# Substitutions in a nanobody against a MafI family immunity protein

The target was a MafI family immunity protein from Bacteroidota.

Target sequence: MKKKLAALIEGAKILGLPQRDLDSTNDFLINHEYGLCYDTVITQLYEYDIEIDNKIYSLISKIAKDLSLSEDDYLFMKDLVRV

Starting nanobody, numbered sequentially along the chain: QVQLVESGGGLVQPGGSLRLSCAASGFPSGEFRRLFMGWFRQAPGQGLEAVAAIAEITRSPYYADSVKGRFTISRDNSKNTLYLQMNSLRAEDTAVYYCAADRNVPAYLGGEADYWGQGTLVTVSS

Predicted complex (target, then binder):
């Protein structure tokens, strides 16, 4: 889970997530707050309307499985996957 | 208008318990589900301290080290209500407790939230 979250944070950084959000996600990850880390990344990507690709969406889905979330919990992130 | 209204504060002896409630109203439909909600406190003569927060999606709680194992945060989305169960209270827990909400966790944990309650006083004294 930790490696997948680190990859998601790096992907979000490249996509333009603000540094304030990235700093918080890294702090959560270091402190083993994996749920808060994931919550922060996906909600802030959505809040800033940052376009993602299918690779990032797949990573979001895989981490959700590790966190025992259902598809309904992250399905809204599909709105950010644009042609 | 968005409102956050705290209740449940009061006077309690060391080792006692209190349950704070925060009733939320006026949020646009669906927005409440994506808010990070939580509790701050401010002791007399002190700065604002983040106490606990809880996210909607994972429902993962955050606790300040000073309250871990003693306080439990929860939310009831059907009632739009946030709770803080405070057990094993100590004199240093004496503070005004504020309910707060924000869409941005970094701003929230830094003491910057979009929505604030009026505060409820908790006094822990013999």
């Amino acid at each position: 889970m930790k490696k997948k979250l680190a990859a998601l944070i790096e992907g979000a950084k490249i996509l333009g997530l603000p540094q304030r959000d990235l700093d918080s996600t890294n702090d959560f990850l270091i402190n083993h707050e994996y749920g808060l880390c994931y919550d922060t990344v996906i909600t802030q990507l959505y809040e800033y309307d940052i376009e993602i690709d299918n690779k990032i969406y797949s990573l979001i889905s895989k981490i959700a499985k590790d966190l025992s979330l259902s598809e309904d919990d992250y399905l809204f992130m599909k709105d950010l996957v644009r042609v | 208008q968005v409102q956050l209204v705290e209740s449940g504060g009061g006077l309690v002896q060391p080792g006692g318990s209190l349950r704070l409630s925060c009733a939320a109203s006026g949020f646009p439909s669906g927005e409440f589900r994506r808010l990070f909600m939580g509790w701050f406190r401010q002791a007399p003569g002190q700065g604002l301290e983040a106490v606990a927060a809880i996210a909607e999606i994972t429902r993962s709680p955050y606790y300040a080290d000073s309250v871990k194992g003693r306080f439990t945060i929860s939310r009831d989305n059907s009632k739009n209500t946030l709770y803080l169960q405070m057990n094993s209270l100590r004199a240093e827990d004496t503070a005004v407790y504020y309910c707060a909400a924000d869409r941005n966790v970094p701003a929230y944990l830094g003491g910057e939230a979009d929505y604030w309650g009026q505060g409820t006083l908790v006094t822990v004294s013999s």

Every structure and binding outcome here was predicted by computation, and none was measured.

## T58N

Relative to the starting design, T58N in CDR2 made the nanobody a far poorer predicted binder. Binder Thr58 had rested against target Gly35 and Asp39, hydrogen bonding to the Gly35 backbone and to Asp39. The variant could not be placed reliably on the target, so its contacts were unknown. Threonine's short, branched side chain probably held its hydroxyl where an amide could not stand in for it. Thr58 was retained.

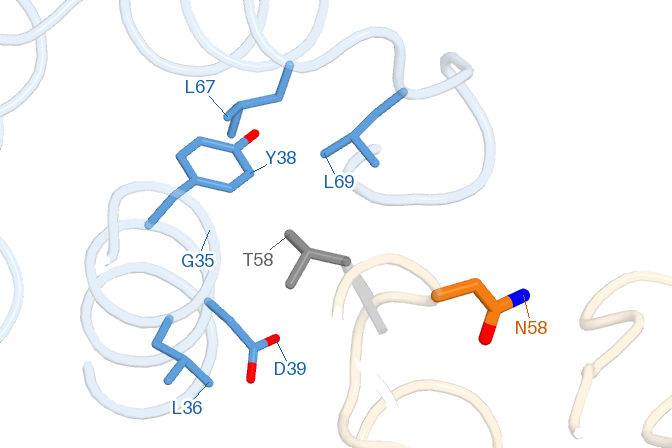
T58N, with the old side chain gray, the new one orange and target residues, including Gly35 and Asp39, blue. The close-ups each come from a single predicted structure, whose polar contacts are dashed; only those that persist from model to model count as bonds in the text.

## S60N

Predicted affinity for the S60N variant went down sharply. Binder Ser60, also in CDR2, had sat against Gly35 and Leu36 of a target helix, and again no trustworthy arrangement emerged. Glycine lets a partner approach a helix closely, which may have left no room for asparagine. The starting sequence remained the working design.

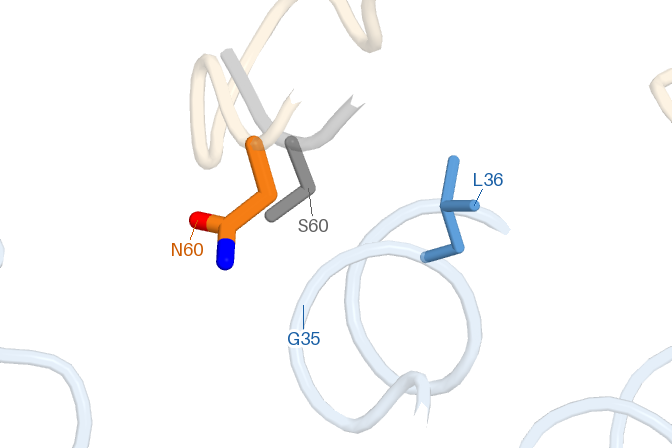
S60N beside target Gly35 and Leu36.

## P106I

The predicted affinity conferred by P106I in CDR3 roughly equaled that of the working design. Isoleucine touched target Arg20, Asp21 and Ser24, just as proline had, suggesting that the ring was dispensable. Binder Arg33 gained a hydrogen bond to the target Asp72 backbone and binder Arg34 reached target Phe76, without net benefit. The substitution was not kept.

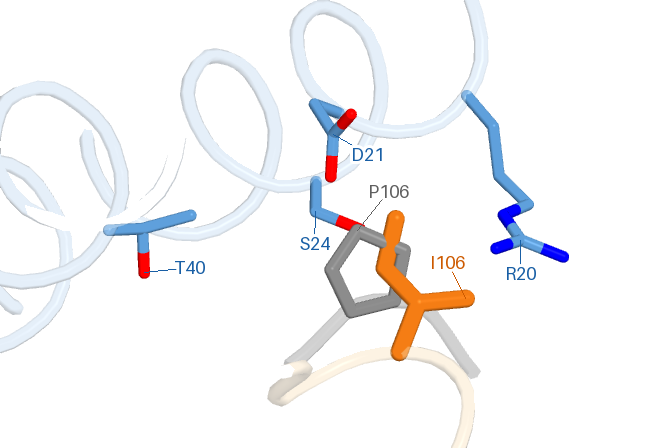
P106I beside target Arg20, Asp21 and Ser24.

## R33K and P106A

The variant combining R33K in CDR1 with P106A in CDR3 was predicted to bind tighter than the working design. Neither arginine nor lysine at binder position 33 held a persistent contact in this comparison. Binder Ala106 gave up target Asp21 and Ser24 but stayed against Arg20 and formed a backbone hydrogen bond with it. Binder Arg34 and Val105 gained contact with target Phe76 and Thr40, respectively, while binder Thr58 lost its packing against target Asp39.

Removing the proline ring may have let the loop settle differently, although neither substitution was tested alone. Both were carried forward.

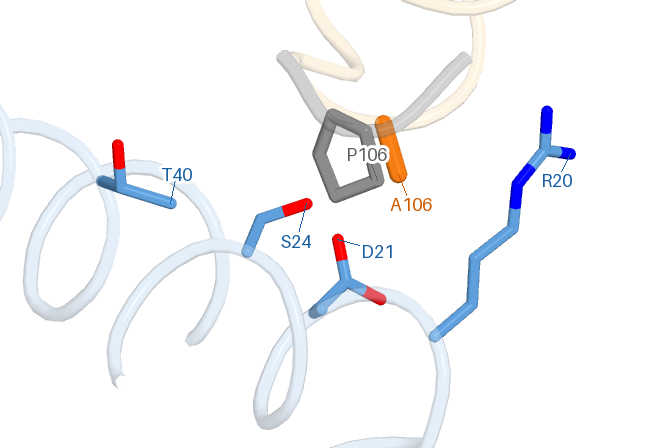
P106A beside target Arg20, Asp21 and Ser24.

## V105T

V105T in CDR3 made the nanobody a better predicted binder than the working design. Threonine has nearly the shape of valine and kept the same contacts with target Phe28 and Thr40. The gains appeared elsewhere: binder Arg34, Tyr62 and Leu109 met target Thr43, Leu36 and Phe28, respectively. A hydroxyl may have suited this partly polar surface, though it formed no new hydrogen bond to the target. V105T joined the working design.

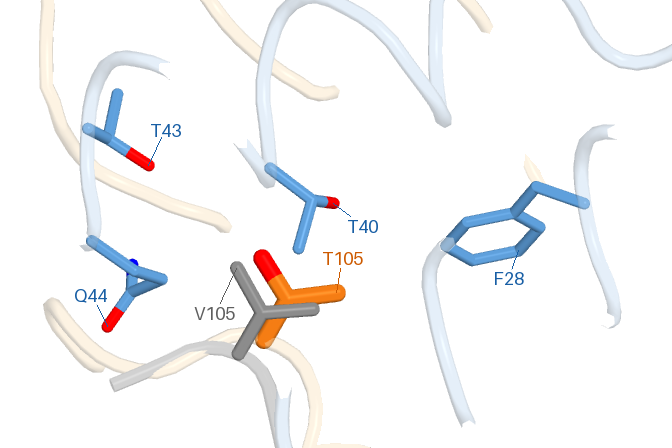
V105T among target Phe28, Thr40, Thr43 and Gln44.

## N104Y

Computed affinity for the N104Y variant went down. Binder Asn104 in CDR3 had hydrogen bonded to target Asp21 and Gln44, whereas tyrosine lay against Glu47 and Tyr48. Binder Lys33 and Arg34 lost contacts, and binder Glu56 gained a backbone hydrogen bond to target Asp39 while bringing their negative charges close. The bulky ring may have shifted the whole nanobody. Asn104 stayed.

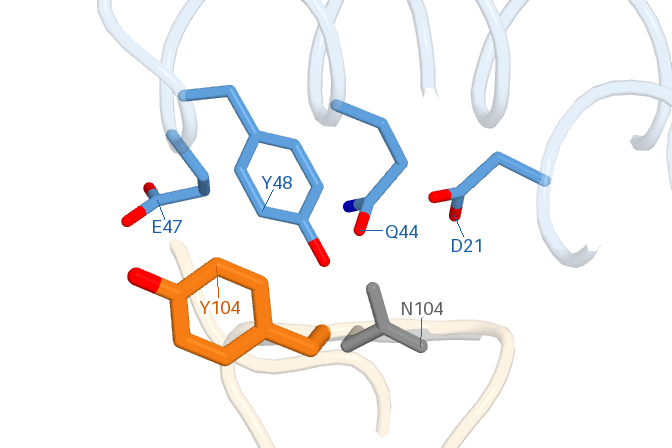
N104Y among target Asp21, Gln44, Glu47 and Tyr48.

## E56G

The predicted affinity conferred by E56G in CDR2 far exceeded that of the working design. Binder Glu56 had only grazed target Asp39, while glycine formed a backbone hydrogen bond to it. Binder Thr58 regained its packing against that aspartate, binder Lys33 reached target Phe76, and binder Arg59 formed a salt bridge with target Asp73. The bridge between binder Arg103 and target Glu47 was lost.

Removing a carboxylate beside Asp39 probably relieved repulsion, and glycine's small size and flexibility may have let the loop sit closer. E56G was carried forward.

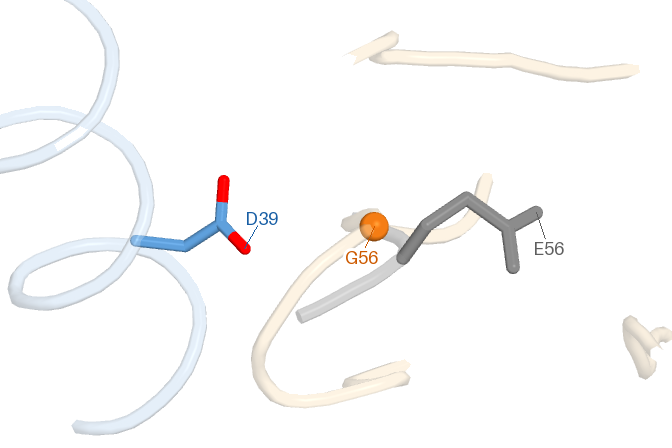
E56G beside target Asp39.

## G56S

Against the new working design, the G56S variant was predicted to bind far more weakly. Serine kept the backbone hydrogen bond to target Asp39 and added one from its side chain. However, binder Lys33 lost target Asp72 and Phe76, and binder Arg34 lost target Thr43. Since serine is neutral, charge alone could not explain the preference here. The loop probably needed glycine's compactness or backbone freedom. Gly56 stayed.

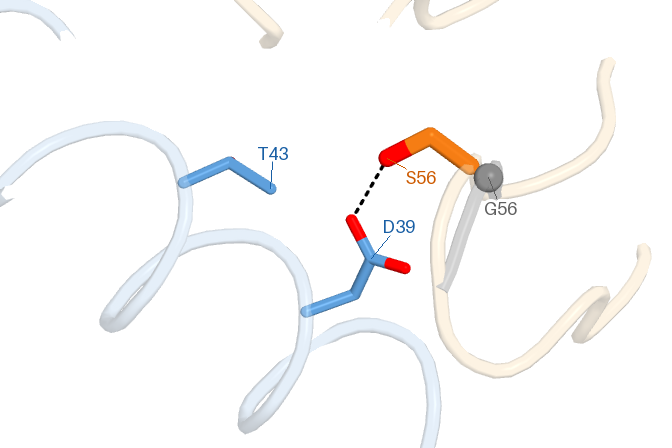
G56S beside target Asp39 and Thr43.

## A106V and Y108F

Together, A106V and Y108F in CDR3 made the nanobody a poorer predicted binder. Binder Val106 still touched target Arg20 but lacked alanine's backbone hydrogen bond, and neither aromatic residue at binder position 108 had a lasting contact. Polar contacts formed with target Glu47 and Thr40, while some packing was lost in CDR1 and at binder Thr105. The branched valine was a plausible cause, but the two effects could not be separated. Neither substitution was kept.

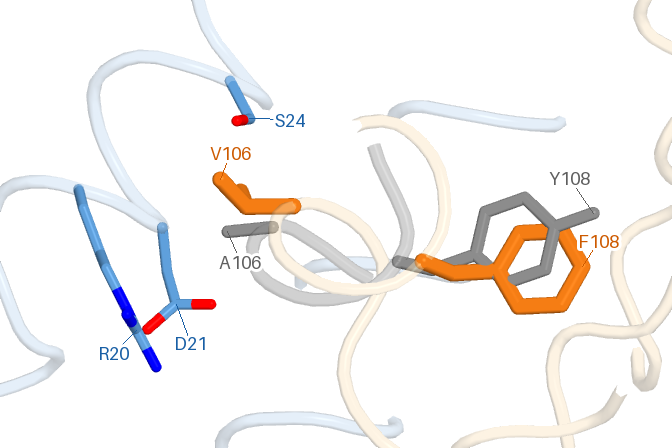
A106V and Y108F, with target Arg20, Asp21 and Ser24.

## R34V

Modelled affinity for the R34V variant fell. Binder Arg34 in CDR1 had stretched across target Thr43, Tyr46 and Phe76, while valine reached only Phe76. Arginine apparently served as a long packing surface that a short hydrophobic residue could not replace. It was retained.

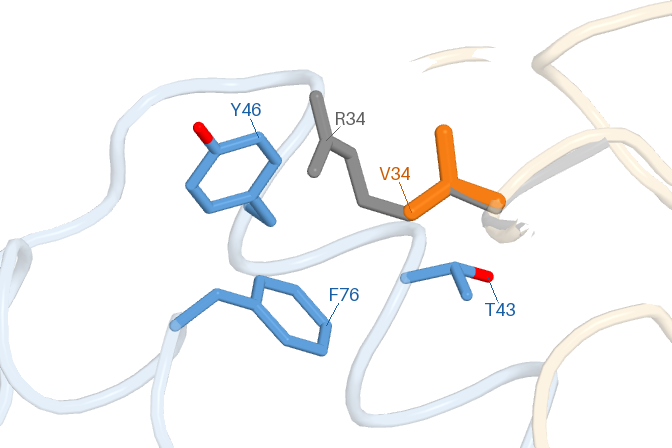
R34V beside target Thr43, Tyr46 and Phe76.

## A106L

The expected affinity with A106L trailed far behind that of the working design. Leucine lost alanine's hold on target Arg20 and found no stable partner. Binder Asn104 lost hydrogen bonds to target Asp21 and Tyr48, and binder Arg59 lost its salt bridge. New contacts with target Asp39 and Glu47 did not compensate.

Isoleucine had earlier matched proline here, so bulk was not always costly, but the loop arrangement reached with alanine seemed unable to accommodate leucine. Ala106 stayed.

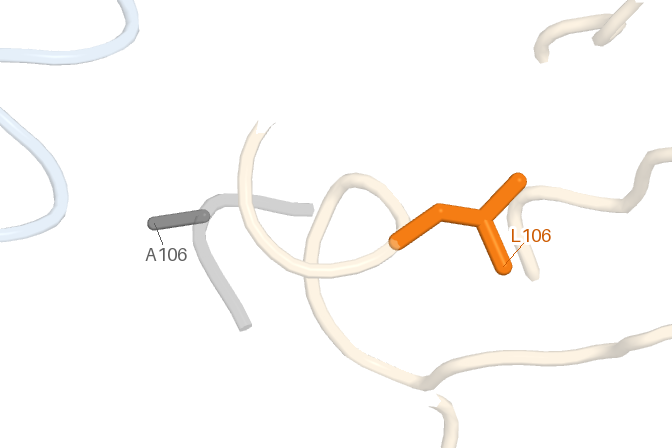
A106L, with the old binder laid onto the new pose and no target residue near enough to draw.

## Y62G

The Y62G variant and the working design were predicted to bind about equally. Binder Tyr62 in CDR2 had only brushed target Leu36, and glycine made no steady contact, suggesting that this peripheral ring contributed little. The working design was unchanged.

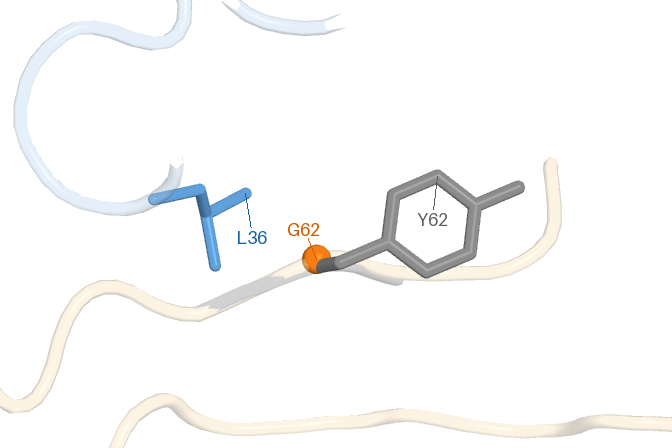
Y62G beside target Leu36.

## N104Q

N104Q left the nanobody a roughly equivalent predicted binder. The longer amide exchanged asparagine's hydrogen bonds to target Asp21, Gln44 and Tyr48 for packing against Glu47 and Tyr48. Neighboring binder Thr105 left target Phe28 and took over hydrogen bonding to Gln44, which may have offset the loss. Binder Arg103 regained its salt bridge as Arg59 lost its own. N104Q was not adopted.

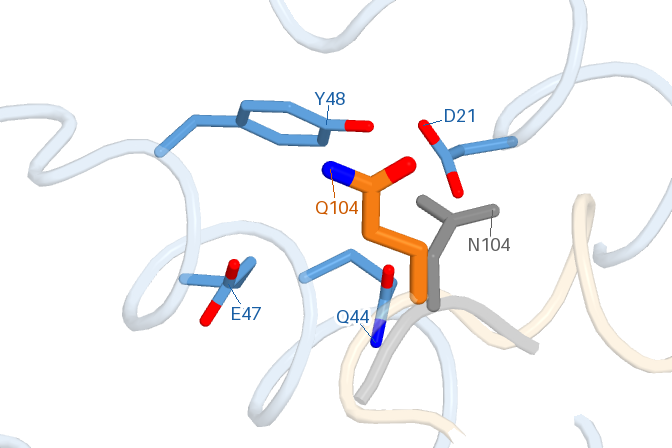
N104Q among target Asp21, Gln44, Glu47 and Tyr48.

## R34Y

Predicted affinity for the R34Y variant dropped. Like valine, tyrosine kept target Phe76 but lost Thr43 and Tyr46. Binder Lys33 also lost its contacts, and binder Ile57 parted from target Ile42. Size alone therefore seemed insufficient, as a rigid ring probably could not follow the path of the flexible arginine. Arg34 stayed.

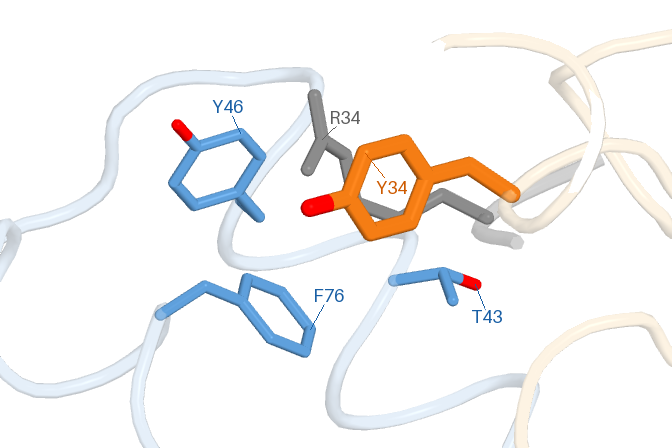
R34Y beside target Thr43, Tyr46 and Phe76.

## L109M

The computed affinity conferred by L109M in CDR3 about matched that of the working design. Leucine had rested on target Phe28, whereas methionine only skimmed it. A snug fit here appeared to matter little, and Leu109 was retained.

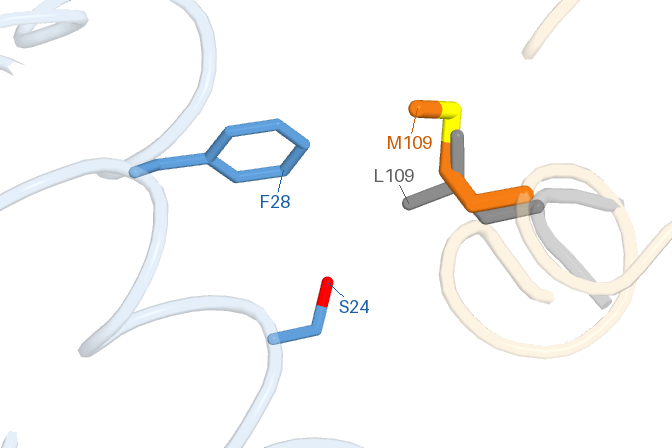
L109M beside target Ser24 and Phe28.

## N104V

The N104V variant was expected to bind about as tightly as the working design. Valine cannot form side-chain hydrogen bonds, and it only lightly touched target Asp21, Gln44, Glu47 and Tyr48. Binder Thr105 again traded target Phe28 for hydrogen bonds to Gln44, possibly compensating. The substitution was set aside.

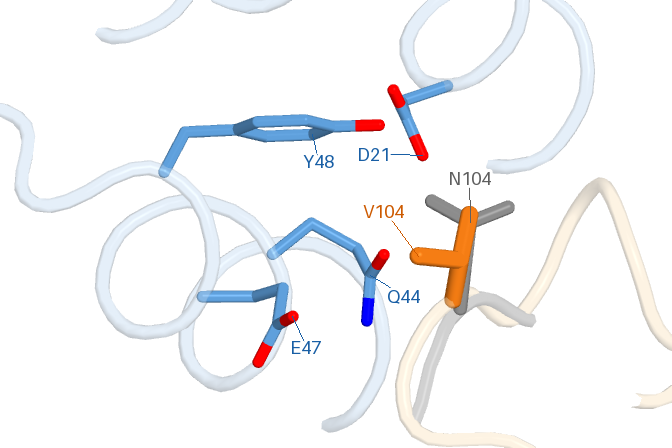
N104V among target Asp21, Gln44, Glu47 and Tyr48.

## N104L

Relative to the working design, N104L gave a comparable predicted binder. Leucine lay against target Glu47 and Tyr48, and binder Thr105 made the same switch to target Gln44. Binder Arg103 recovered its salt bridge, while binder Lys33 left target Phe76. Asparagine's hydrogen bonds thus looked replaceable, and tyrosine's earlier cost more likely reflected its bulk. Asn104 remained.

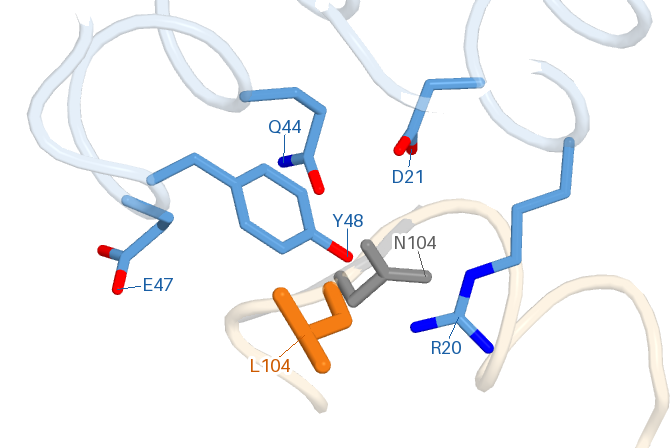
N104L among target Asp21, Gln44, Glu47 and Tyr48.

## R59K

Modelled affinity for the R59K variant stayed about the same. Lysine preserved the positive charge in CDR2 but did not maintain arginine's salt bridge with target Asp73. That bridge probably added little, as is common when water competes for charged groups. R59K was not carried forward.

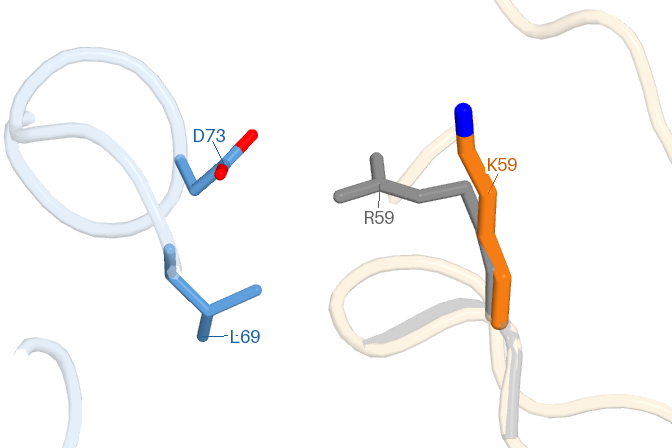
R59K beside target Leu69 and Asp73.

## I57V and L109W

The predicted affinity conferred by I57V in CDR2 with L109W in CDR3 trailed that of the working design. Valine, one carbon smaller than isoleucine, kept target Asp39, Asp73 and Phe76 but no longer reached Ile42. Tryptophan met target Phe28 as leucine had. Binder Lys33 and Arg34 lost some packing, although binder Arg103 regained its salt bridge. Either a gap at position 57 or extra bulk at 109 could have been responsible, and both substitutions were dropped.

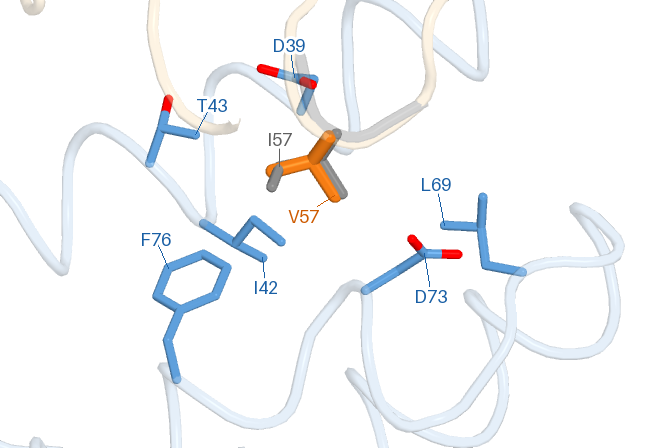
I57V among target Asp39, Ile42, Asp73 and Phe76.

## The final design

The best design carried R33K, E56G, V105T and P106A. It was predicted to bind far better than the starting nanobody, and its interface was modelled with confidence.

Final sequence: QVQLVESGGGLVQPGGSLRLSCAASGFPSGEFKRLFMGWFRQAPGQGLEAVAAIAGITRSPYYADSVKGRFTISRDNSKNTLYLQMNSLRAEDTAVYYCAADRNTAAYLGGEADYWGQGTLVTVSS

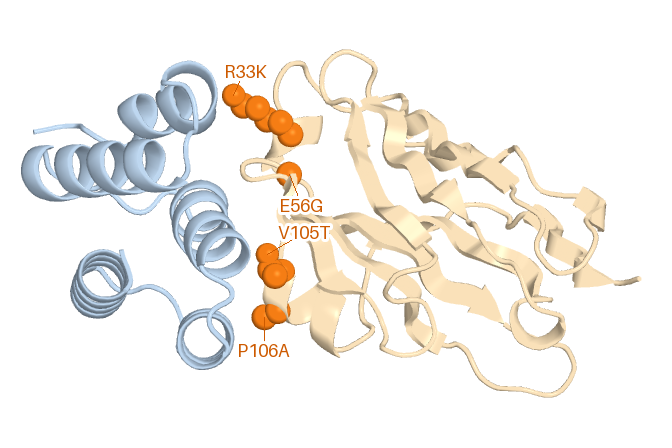
The final complex, with the target pale blue, the binder pale orange and side chains that differ from the start as orange spheres.

## What this target wants from a binder

The predictions favored a compact CDR2 against the target helix bearing Gly35 and Asp39. That meant glycine at binder position 56, rather than glutamate or serine, and small hydroxyl residues at 58 and 60, where asparagine was very costly. Binder Ile57 supplied hydrophobic contact with target Ile42 and Phe76, though it was never changed alone.

In CDR1, they favored a long, flexible arginine at position 34 spanning target Thr43, Tyr46 and Phe76, over either valine or tyrosine. In CDR3, they favored threonine at 105 against target Phe28 and Thr40, and designs with a small alanine at 106 beside target Arg20. Leucine at 106 and tyrosine at 104 were the CDR3 choices to avoid.

Binder position 104 otherwise accepted both polar and aliphatic side chains, and R59K, Y62G and L109M made little predicted difference. Overall, the predictions appeared to reward a close fit across the loops more than any added side-chain hydrogen bond or salt bridge.